The target is a DUF3263 domain-containing protein from Rhodococcus.

Target sequence: MTPDERAMVDFVLRWSPFGDGDEYILPQFGLTPPEFYSRILALAATPTDEVDVTVRALLRQFCVSKLSQSRSPIHSDDRPTSATSPGTGLQ

Starting minibinder sequence: SPMRPRYFARAEAVARRMIKIVEDLIRNRGLNSLDAYSVFFDAWLSLASDVEELVASSEEDDDEALQRILDRNYESFLEDIEELAA

Computed backbone of the complex, before any changes:
């Protein structure tokens, strides 16, 4: 891993217990939270000797959870909404 | 559950003690940061799981059970981080 990639992984491991930290990602790494967590997912998929396989699996689970949250979870109080993705106009 | 925020505030305080030890060992003993933070992360997940189980099984505050969970997980963390530093 590069020093920058290691700093990103260290950040996730350091901040995960405290429930937040997403607002520090852009100032520290120049990435949006979705881009940041997507990059860590890609790192966790790469076989490397620097990250134990158990830690990689936990990082993947955490990053998937974070990416799911970044999809505007405004009123999701444990209400499963129906799938509403019939090709409405895009952005 | 009304107890969950209080329990996790206590668990977070323990995590802050763990992080202080981890960062001290990285700085002063030259531990690999990824290995040390991985030990911390695993300890936190175990601690959080035990607290969630207590929240799910308790109808009232159970400070003694919480303290036992905090102590057990902190002691296990100390064993793991000391083994890494050996």
């Amino acid at each position: 891993m590069t020093p920058d990639e290691r700093a990103m992984v260290d950040f996730v491991l350091r901040w995960s217990p405290f429930g937040d930290g997403d607002e520090y990602i852009l100032p520290q790494f120049g990435l949006t939270p979705p881009e940041f967590y997507s990059r860590i997912l890609a790192l966790a998929a790469t076989p490397t000797d620097e990250v134990d396989v158990t830690v990689r699996a936990l990082l993947r689970q955490f990053c998937v959870s974070k990416l799911s949250q970044s999809r505007s979870p405004i009123h999701s109080d444990d209400r499963p909404t129906s799938a509403t993705s019939p090709g409405t106009g895009l952005q | 559950s009304p107890m969950r925020p209080r329990y996790f505030a206590r668990a977070e305080a323990v995590a802050r003690r763990m992080i202080k030890i981890v960062e001290d060992l990285i700085r002063n003993r030259g531990l690999n940061s990824l290995d040390a933070y991985s030990v911390f992360f695993d300890a936190w997940l175990s601690l959080a799981s035990d607290v969630e189980e207590l929240v799910a099984s308790s109808e009232e505050d159970d400070d003694e059970a919480l303290q036992r969970i905090l102590d057990r997980n902190y002691e296990s963390f100390l064993e793991d981080i000391e083994e890494l530093a050996a």

All structures and binding effects described here are inferred by computation, not observed in experiments.

## Design 1: Leu78Arg

Leu78Arg, in helix 3 of the binder, is predicted to be harmless but brings no gain, so the starting design remains the current lead. Neither leucine nor arginine keeps up any contact with the target, which probably explains why a new charge here matters so little.

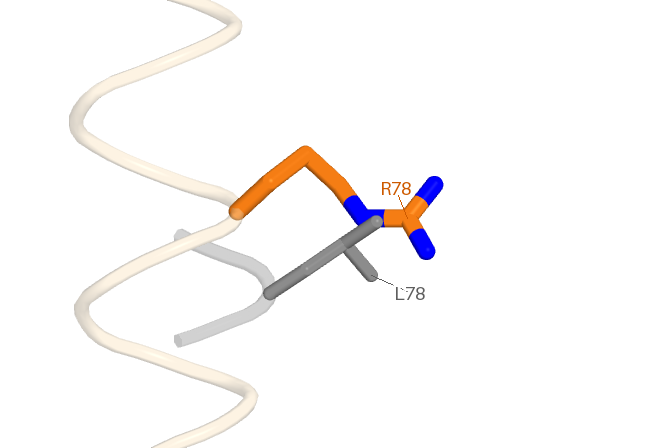
Leu78Arg, with the old side chain in gray and the new in orange; target residues, blue in these close-ups, are too distant to appear here. Only one of the repeated predictions is pictured each time, with dashes for its possible hydrogen bonds; the text follows the consensus of the predictions, so the two can differ.

## Design 2: Arg16Ile

With Arg16Ile in helix 1, the modelled interaction gets much weaker, and the mutation is dropped. Arg16 lies against the target's Phe18, whereas the isoleucine variant cannot be placed reliably on the target. A long, flexible arginine may cover an aromatic ring in a way that a short, branched side chain cannot.

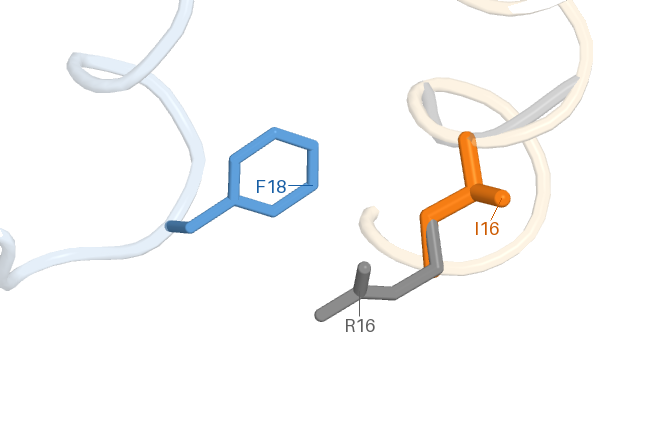
Arg16Ile beside target Phe18, with the variant superimposed on the earlier design's pose.

## Design 3: Phe41His

Phe41His, in helix 2, gives a far poorer predicted binder and is set aside. The phenylalanine nestles among the target's Leu13, Ser16 and Leu58; with histidine, no dependable binding arrangement emerges. This largely greasy patch seems ill suited to a smaller, polar ring.

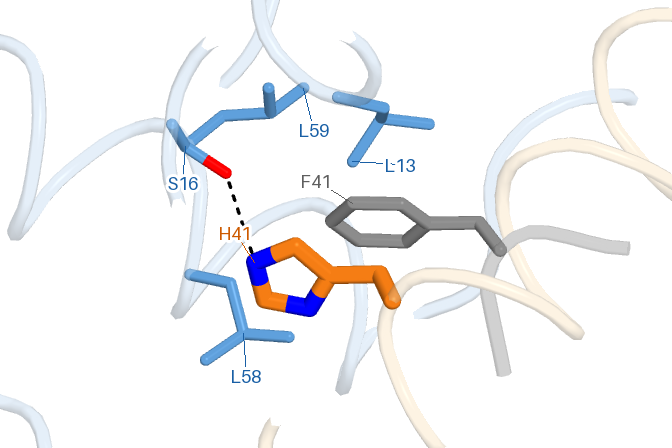
Phe41His among target Leu13, Ser16, Leu58 and Leu59.

## Design 4: Glu12Arg

Glu12Arg in helix 1 increases predicted affinity, and this design becomes the current lead. Glutamate simply rests against the target's Phe18. Arginine keeps that contact and adds a hydrogen bond to the backbone of target Pro17, acting as a donor where glutamate cannot. That bond is a plausible source of the gain, though the binder also shifts on the target.

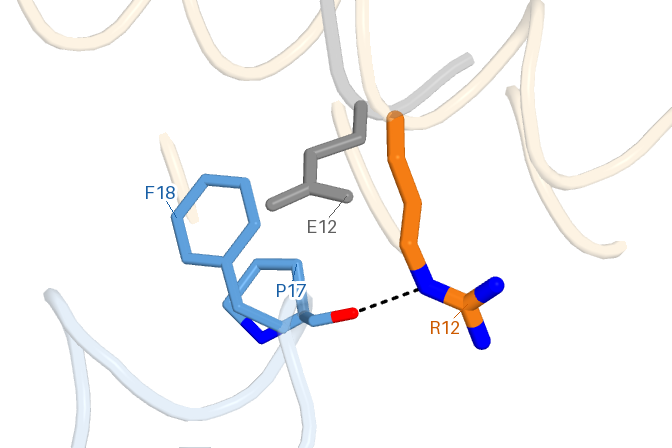
Glu12Arg next to target Pro17 and Phe18.

## Design 5: Ser33Tyr

Ser33Tyr, at the start of helix 2, is predicted to be very harmful, so serine stays. Its hydroxyl forms a hydrogen bond with the target's Asp10, while the tyrosine variant has no well-defined bound position. Tyrosine carries its hydroxyl at the end of a bulky ring, which likely cannot fit where serine does.

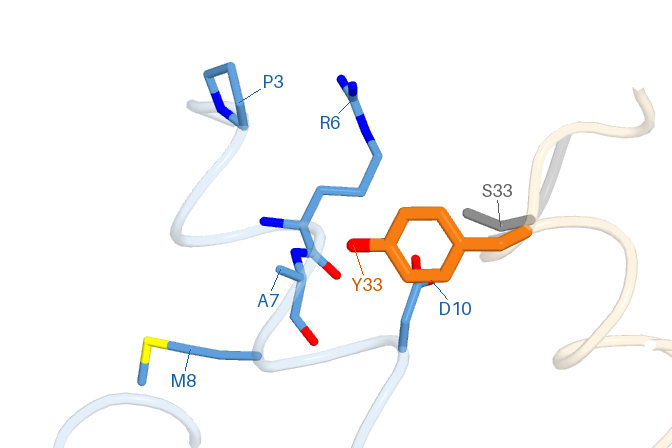
Ser33Tyr overlaid on the earlier design's pose, near target residues including Arg6, Ala7 and Asp10.

## Design 6: Glu23Lys

After Glu23Lys in helix 1, predicted affinity decreases sharply, and the current lead is unchanged. Glu23 forms a salt bridge with the target's Arg14. Lysine would put like charges face to face, a likely reason why the modelled complex becomes uncertain.

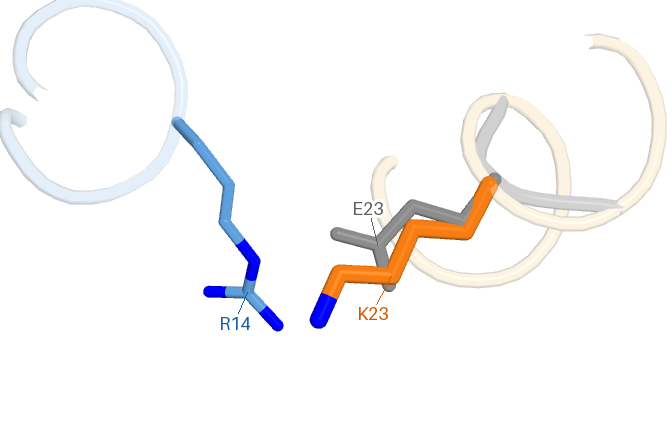
Glu23Lys and target Arg14, with the variant placed on the earlier design's pose.

## Design 7: Pro5Glu

Pro5Glu, early in helix 1, leaves predicted affinity about where it was and is not carried forward. Neither residue has a lasting contact with the target, so the change in charge and backbone freedom appears to have little bearing on the interface.

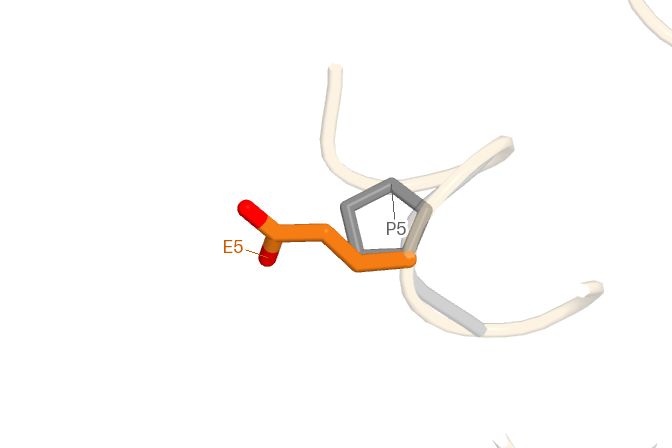
Pro5Glu, with the old binder superimposed on the new pose and no target residue near enough to draw.

## Design 8: Trp44Tyr

The design carrying Trp44Tyr in helix 2 is inferior by the score, and tryptophan is retained. Both rings sit against the target's Pro17, so the contact itself survives. Proline packs well on aromatic faces, and the broader face of tryptophan may cover it more fully.

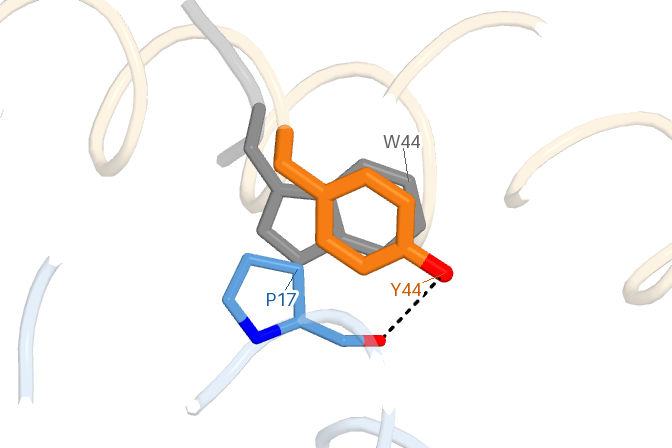
Trp44Tyr against target Pro17.

## Design 9: Tyr37Phe

Tyr37Phe in helix 2 is predicted to be harmless, though it does not displace the current lead. Either ring lies across the target's Asp10, Leu13 and Arg14, suggesting that the ring matters more than the hydroxyl. The binder's Phe40 loses touch with target Phe18 at no evident cost.

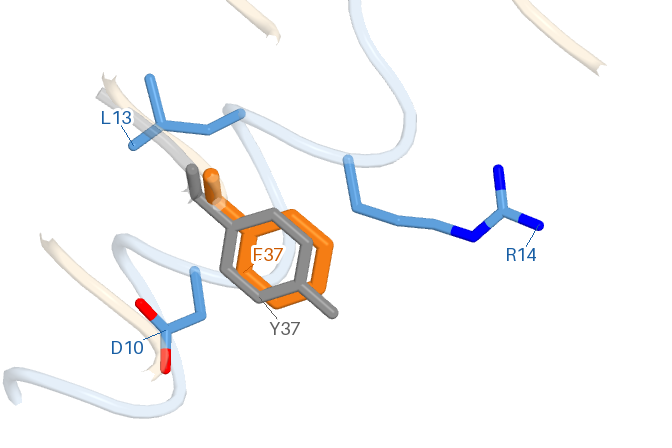
Tyr37Phe alongside target Asp10, Leu13 and Arg14.

## Design 10: Asn32Asp

Asn32Asp, in the loop before helix 2, yields a better predicted binder, which takes over as the current lead. Asparagine has no consistent partner on the target, but aspartate forms a salt bridge with the target's Arg6. Since the two side chains are nearly the same shape, the added charge probably accounts for the gain in this setting.

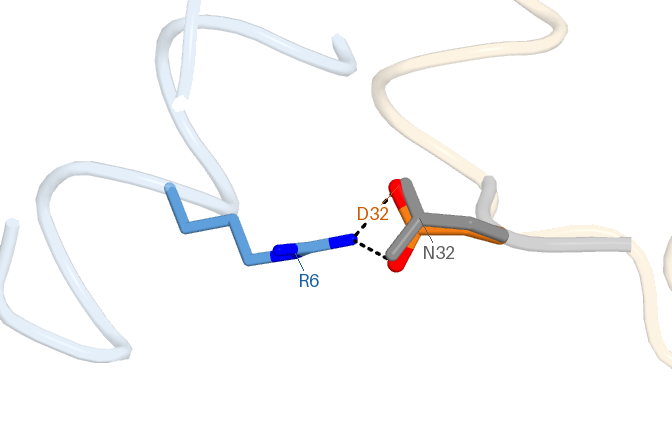
Asn32Asp near target Arg6, with the old binder overlaid on the new pose.

## Design 11: Glu52Arg

Glu52Arg, toward the end of helix 2, makes the modelled interaction much weaker and is discarded. Neither side chain engages the target in any sustained way, so the contacts do not explain this result.

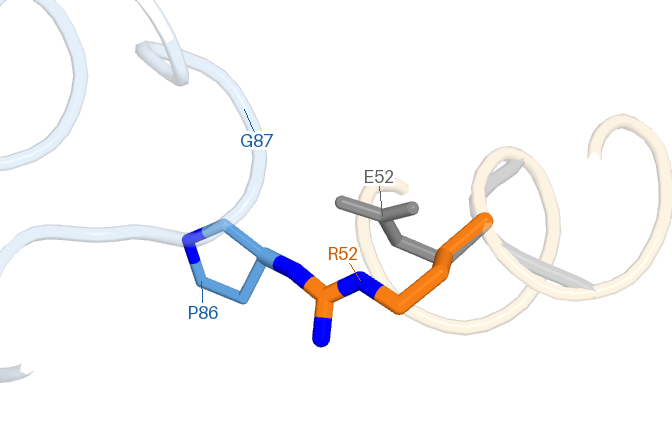
Glu52Arg near target Pro86 and Gly87, with the old binder placed on the new pose.

## Design 12: Trp44Tyr with Asp32 present

Trp44Tyr, now made in a binder containing Asp32, is again predicted to be harmful and is not kept. In the current lead, tryptophan touches the target's Gly87 as well as Pro17. Tyrosine reaches only Pro17, and the binder's Phe41 also parts from target Ser16. Both losses are consistent with the larger ring being the better fit here.

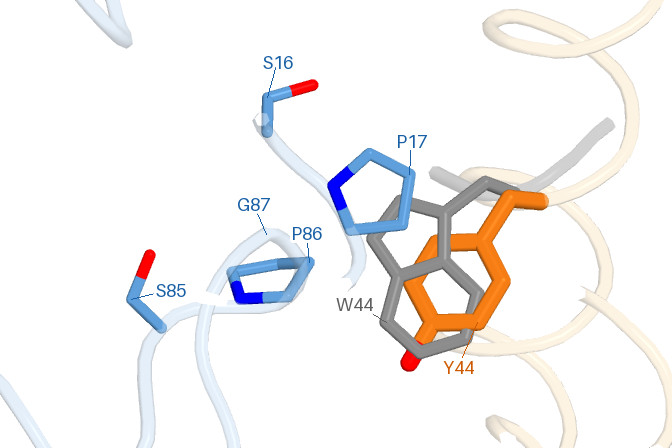
Trp44Tyr with target Ser16, Pro17 and the stretch from Ser85 to Gly87.

## Design 13: Arg12Met

Arg12Met produces a design that is far inferior by the score, so arginine remains. In the current lead, Arg12 hydrogen-bonds to the backbone of target Pro17 and leans on target Phe18, Gly87 and Leu90. Methionine holds on to Phe18 alone, and the binder's Leu34 loses target Val51. Like the original glutamate, methionine has no side-chain donor, which supports the idea that this position rewards hydrogen bonding as well as reach.

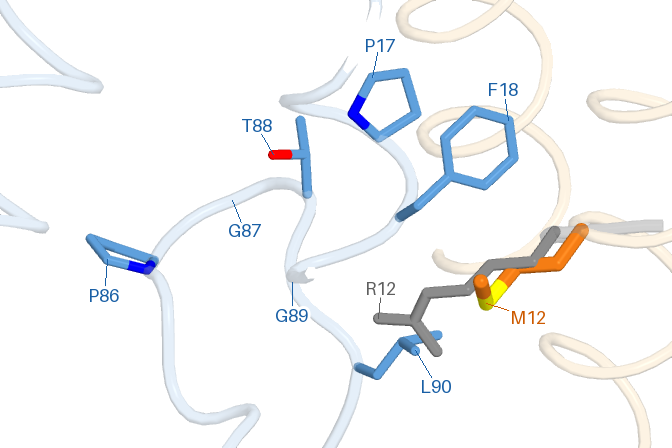
Arg12Met with target Pro17, Phe18 and the stretch from Pro86 to Leu90.

## Design 14: Ile19Leu

Ile19Leu in helix 1 is predicted to be helpful and joins the current lead. Both isomers press against the target's Arg14, and the only other change in contacts is that the binder's Phe40 leaves target Phe18. The contacts offer no clear explanation, although leucine's greater preference for helices could contribute.

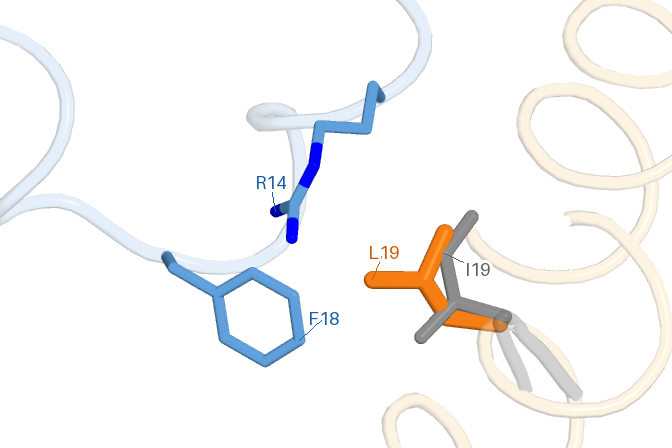
Ile19Leu beside target Arg14 and Phe18.

## Design 15: Asp42Leu

With Asp42Leu in helix 2, the modelled interaction gets stronger, making this design the current lead. Aspartate only grazes the target's Leu58, whereas leucine settles against target Val55. A hydrocarbon side chain presumably suits this nonpolar surface better than a carboxylate, which is costly to shield from water. The gain comes even though the binder's Leu34 gives up target Val9 and Val51.

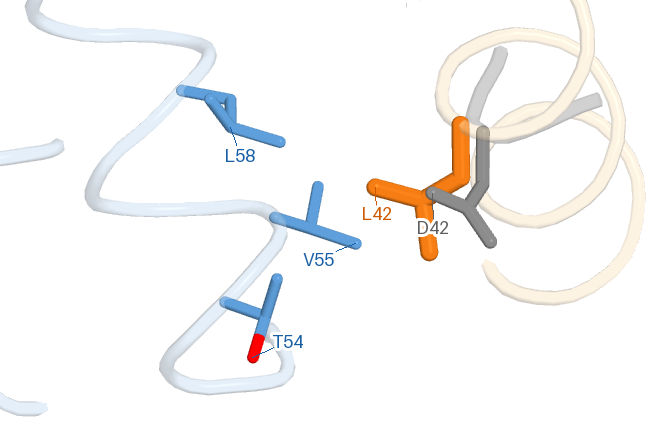
Asp42Leu facing target Thr54, Val55 and Leu58.

## Design 16: Asp32Ile

Asp32Ile makes no appreciable difference to predicted affinity, and aspartate stays in the loop. The salt bridge to the target's Arg6 disappears and isoleucine finds no regular partner, while the binder's Leu34 regains target Val9. That recovered packing may offset the loss, or the bridge may matter little in this design. Either way, it appears dispensable.

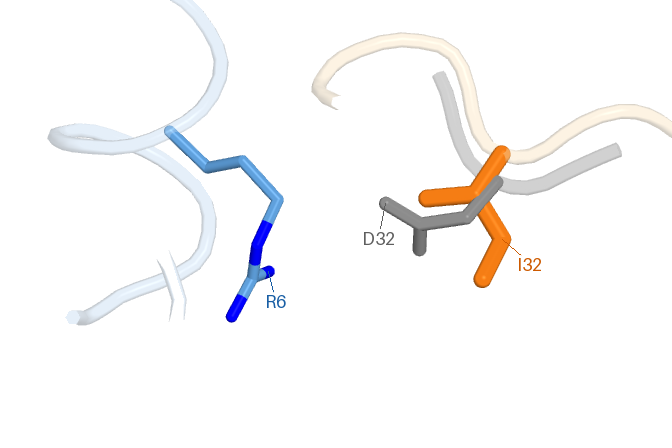
Asp32Ile near target Arg6.

## Design 17: Leu34Met

Leu34Met in helix 2 is about level with the current lead by the score and is not adopted. Leucine touches only the target's Glu50. Methionine keeps that contact, extends to target Met1, Arg6 and Val9, and makes a hydrogen bond from its backbone to target Asp10. These additions bring no predicted benefit, perhaps because holding a flexible side chain in place has its own cost.

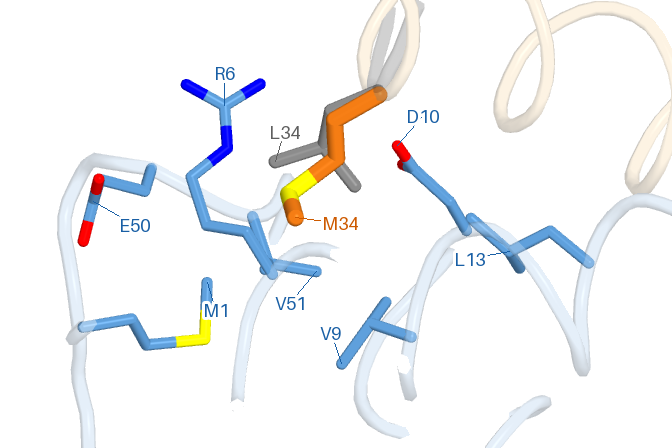
Leu34Met among target residues including Met1, Arg6, Val9, Asp10 and Glu50.

## The resulting binder

The best design overall is design 15, which carries Glu12Arg, Ile19Leu, Asn32Asp and Asp42Leu. It is a far better predicted binder than the starting sequence, and its interface is modelled with confidence.

Final sequence: SPMRPRYFARARAVARRMLKIVEDLIRNRGLDSLDAYSVFFLAWLSLASDVEELVASSEEDDDEALQRILDRNYESFLEDIEELAA

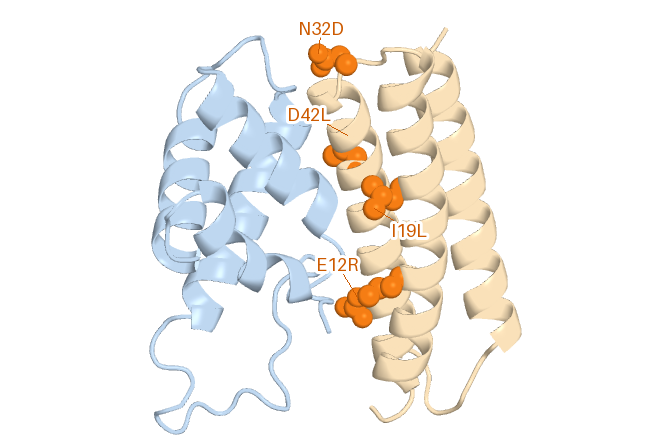
The whole final complex, with the target in pale blue, the binder in pale orange and the side chains that differ from the start as orange spheres.

## What this target wants

Around the target's Pro17 and Phe18 loop, the predictions favor long or broad side chains. Binder position 12 does best with arginine, which can both pack and donate a hydrogen bond to the backbone. Arginine is also preferred over isoleucine at position 16, and tryptophan over tyrosine at 44.

On the helical surface formed by target Leu13, Val55 and Leu58, they favor nonpolar residues: phenylalanine at binder position 41 and leucine at 42. Nearby, binder position 37 accepts tyrosine or phenylalanine, and 34 accepts leucine or methionine.

Among the target's charged residues, Arg14 is best served by the binder's Glu23 as a salt-bridge partner, with Leu19 packed alongside. Target Asp10 pairs with the small hydroxyl side chain of binder Ser33. Aspartate at binder position 32, facing target Arg6, is favored over asparagine, but isoleucine does about as well in the final design.

The predictions argue against a polar ring at binder position 41, a bulky one at 33, loss of the donor at 12, and charge reversal at 23 or 52, the last for reasons the contacts do not reveal. Binder positions 5 and 78 tolerate the charged residues tried, but position 52 warns that a residue without target contacts is not always free to change.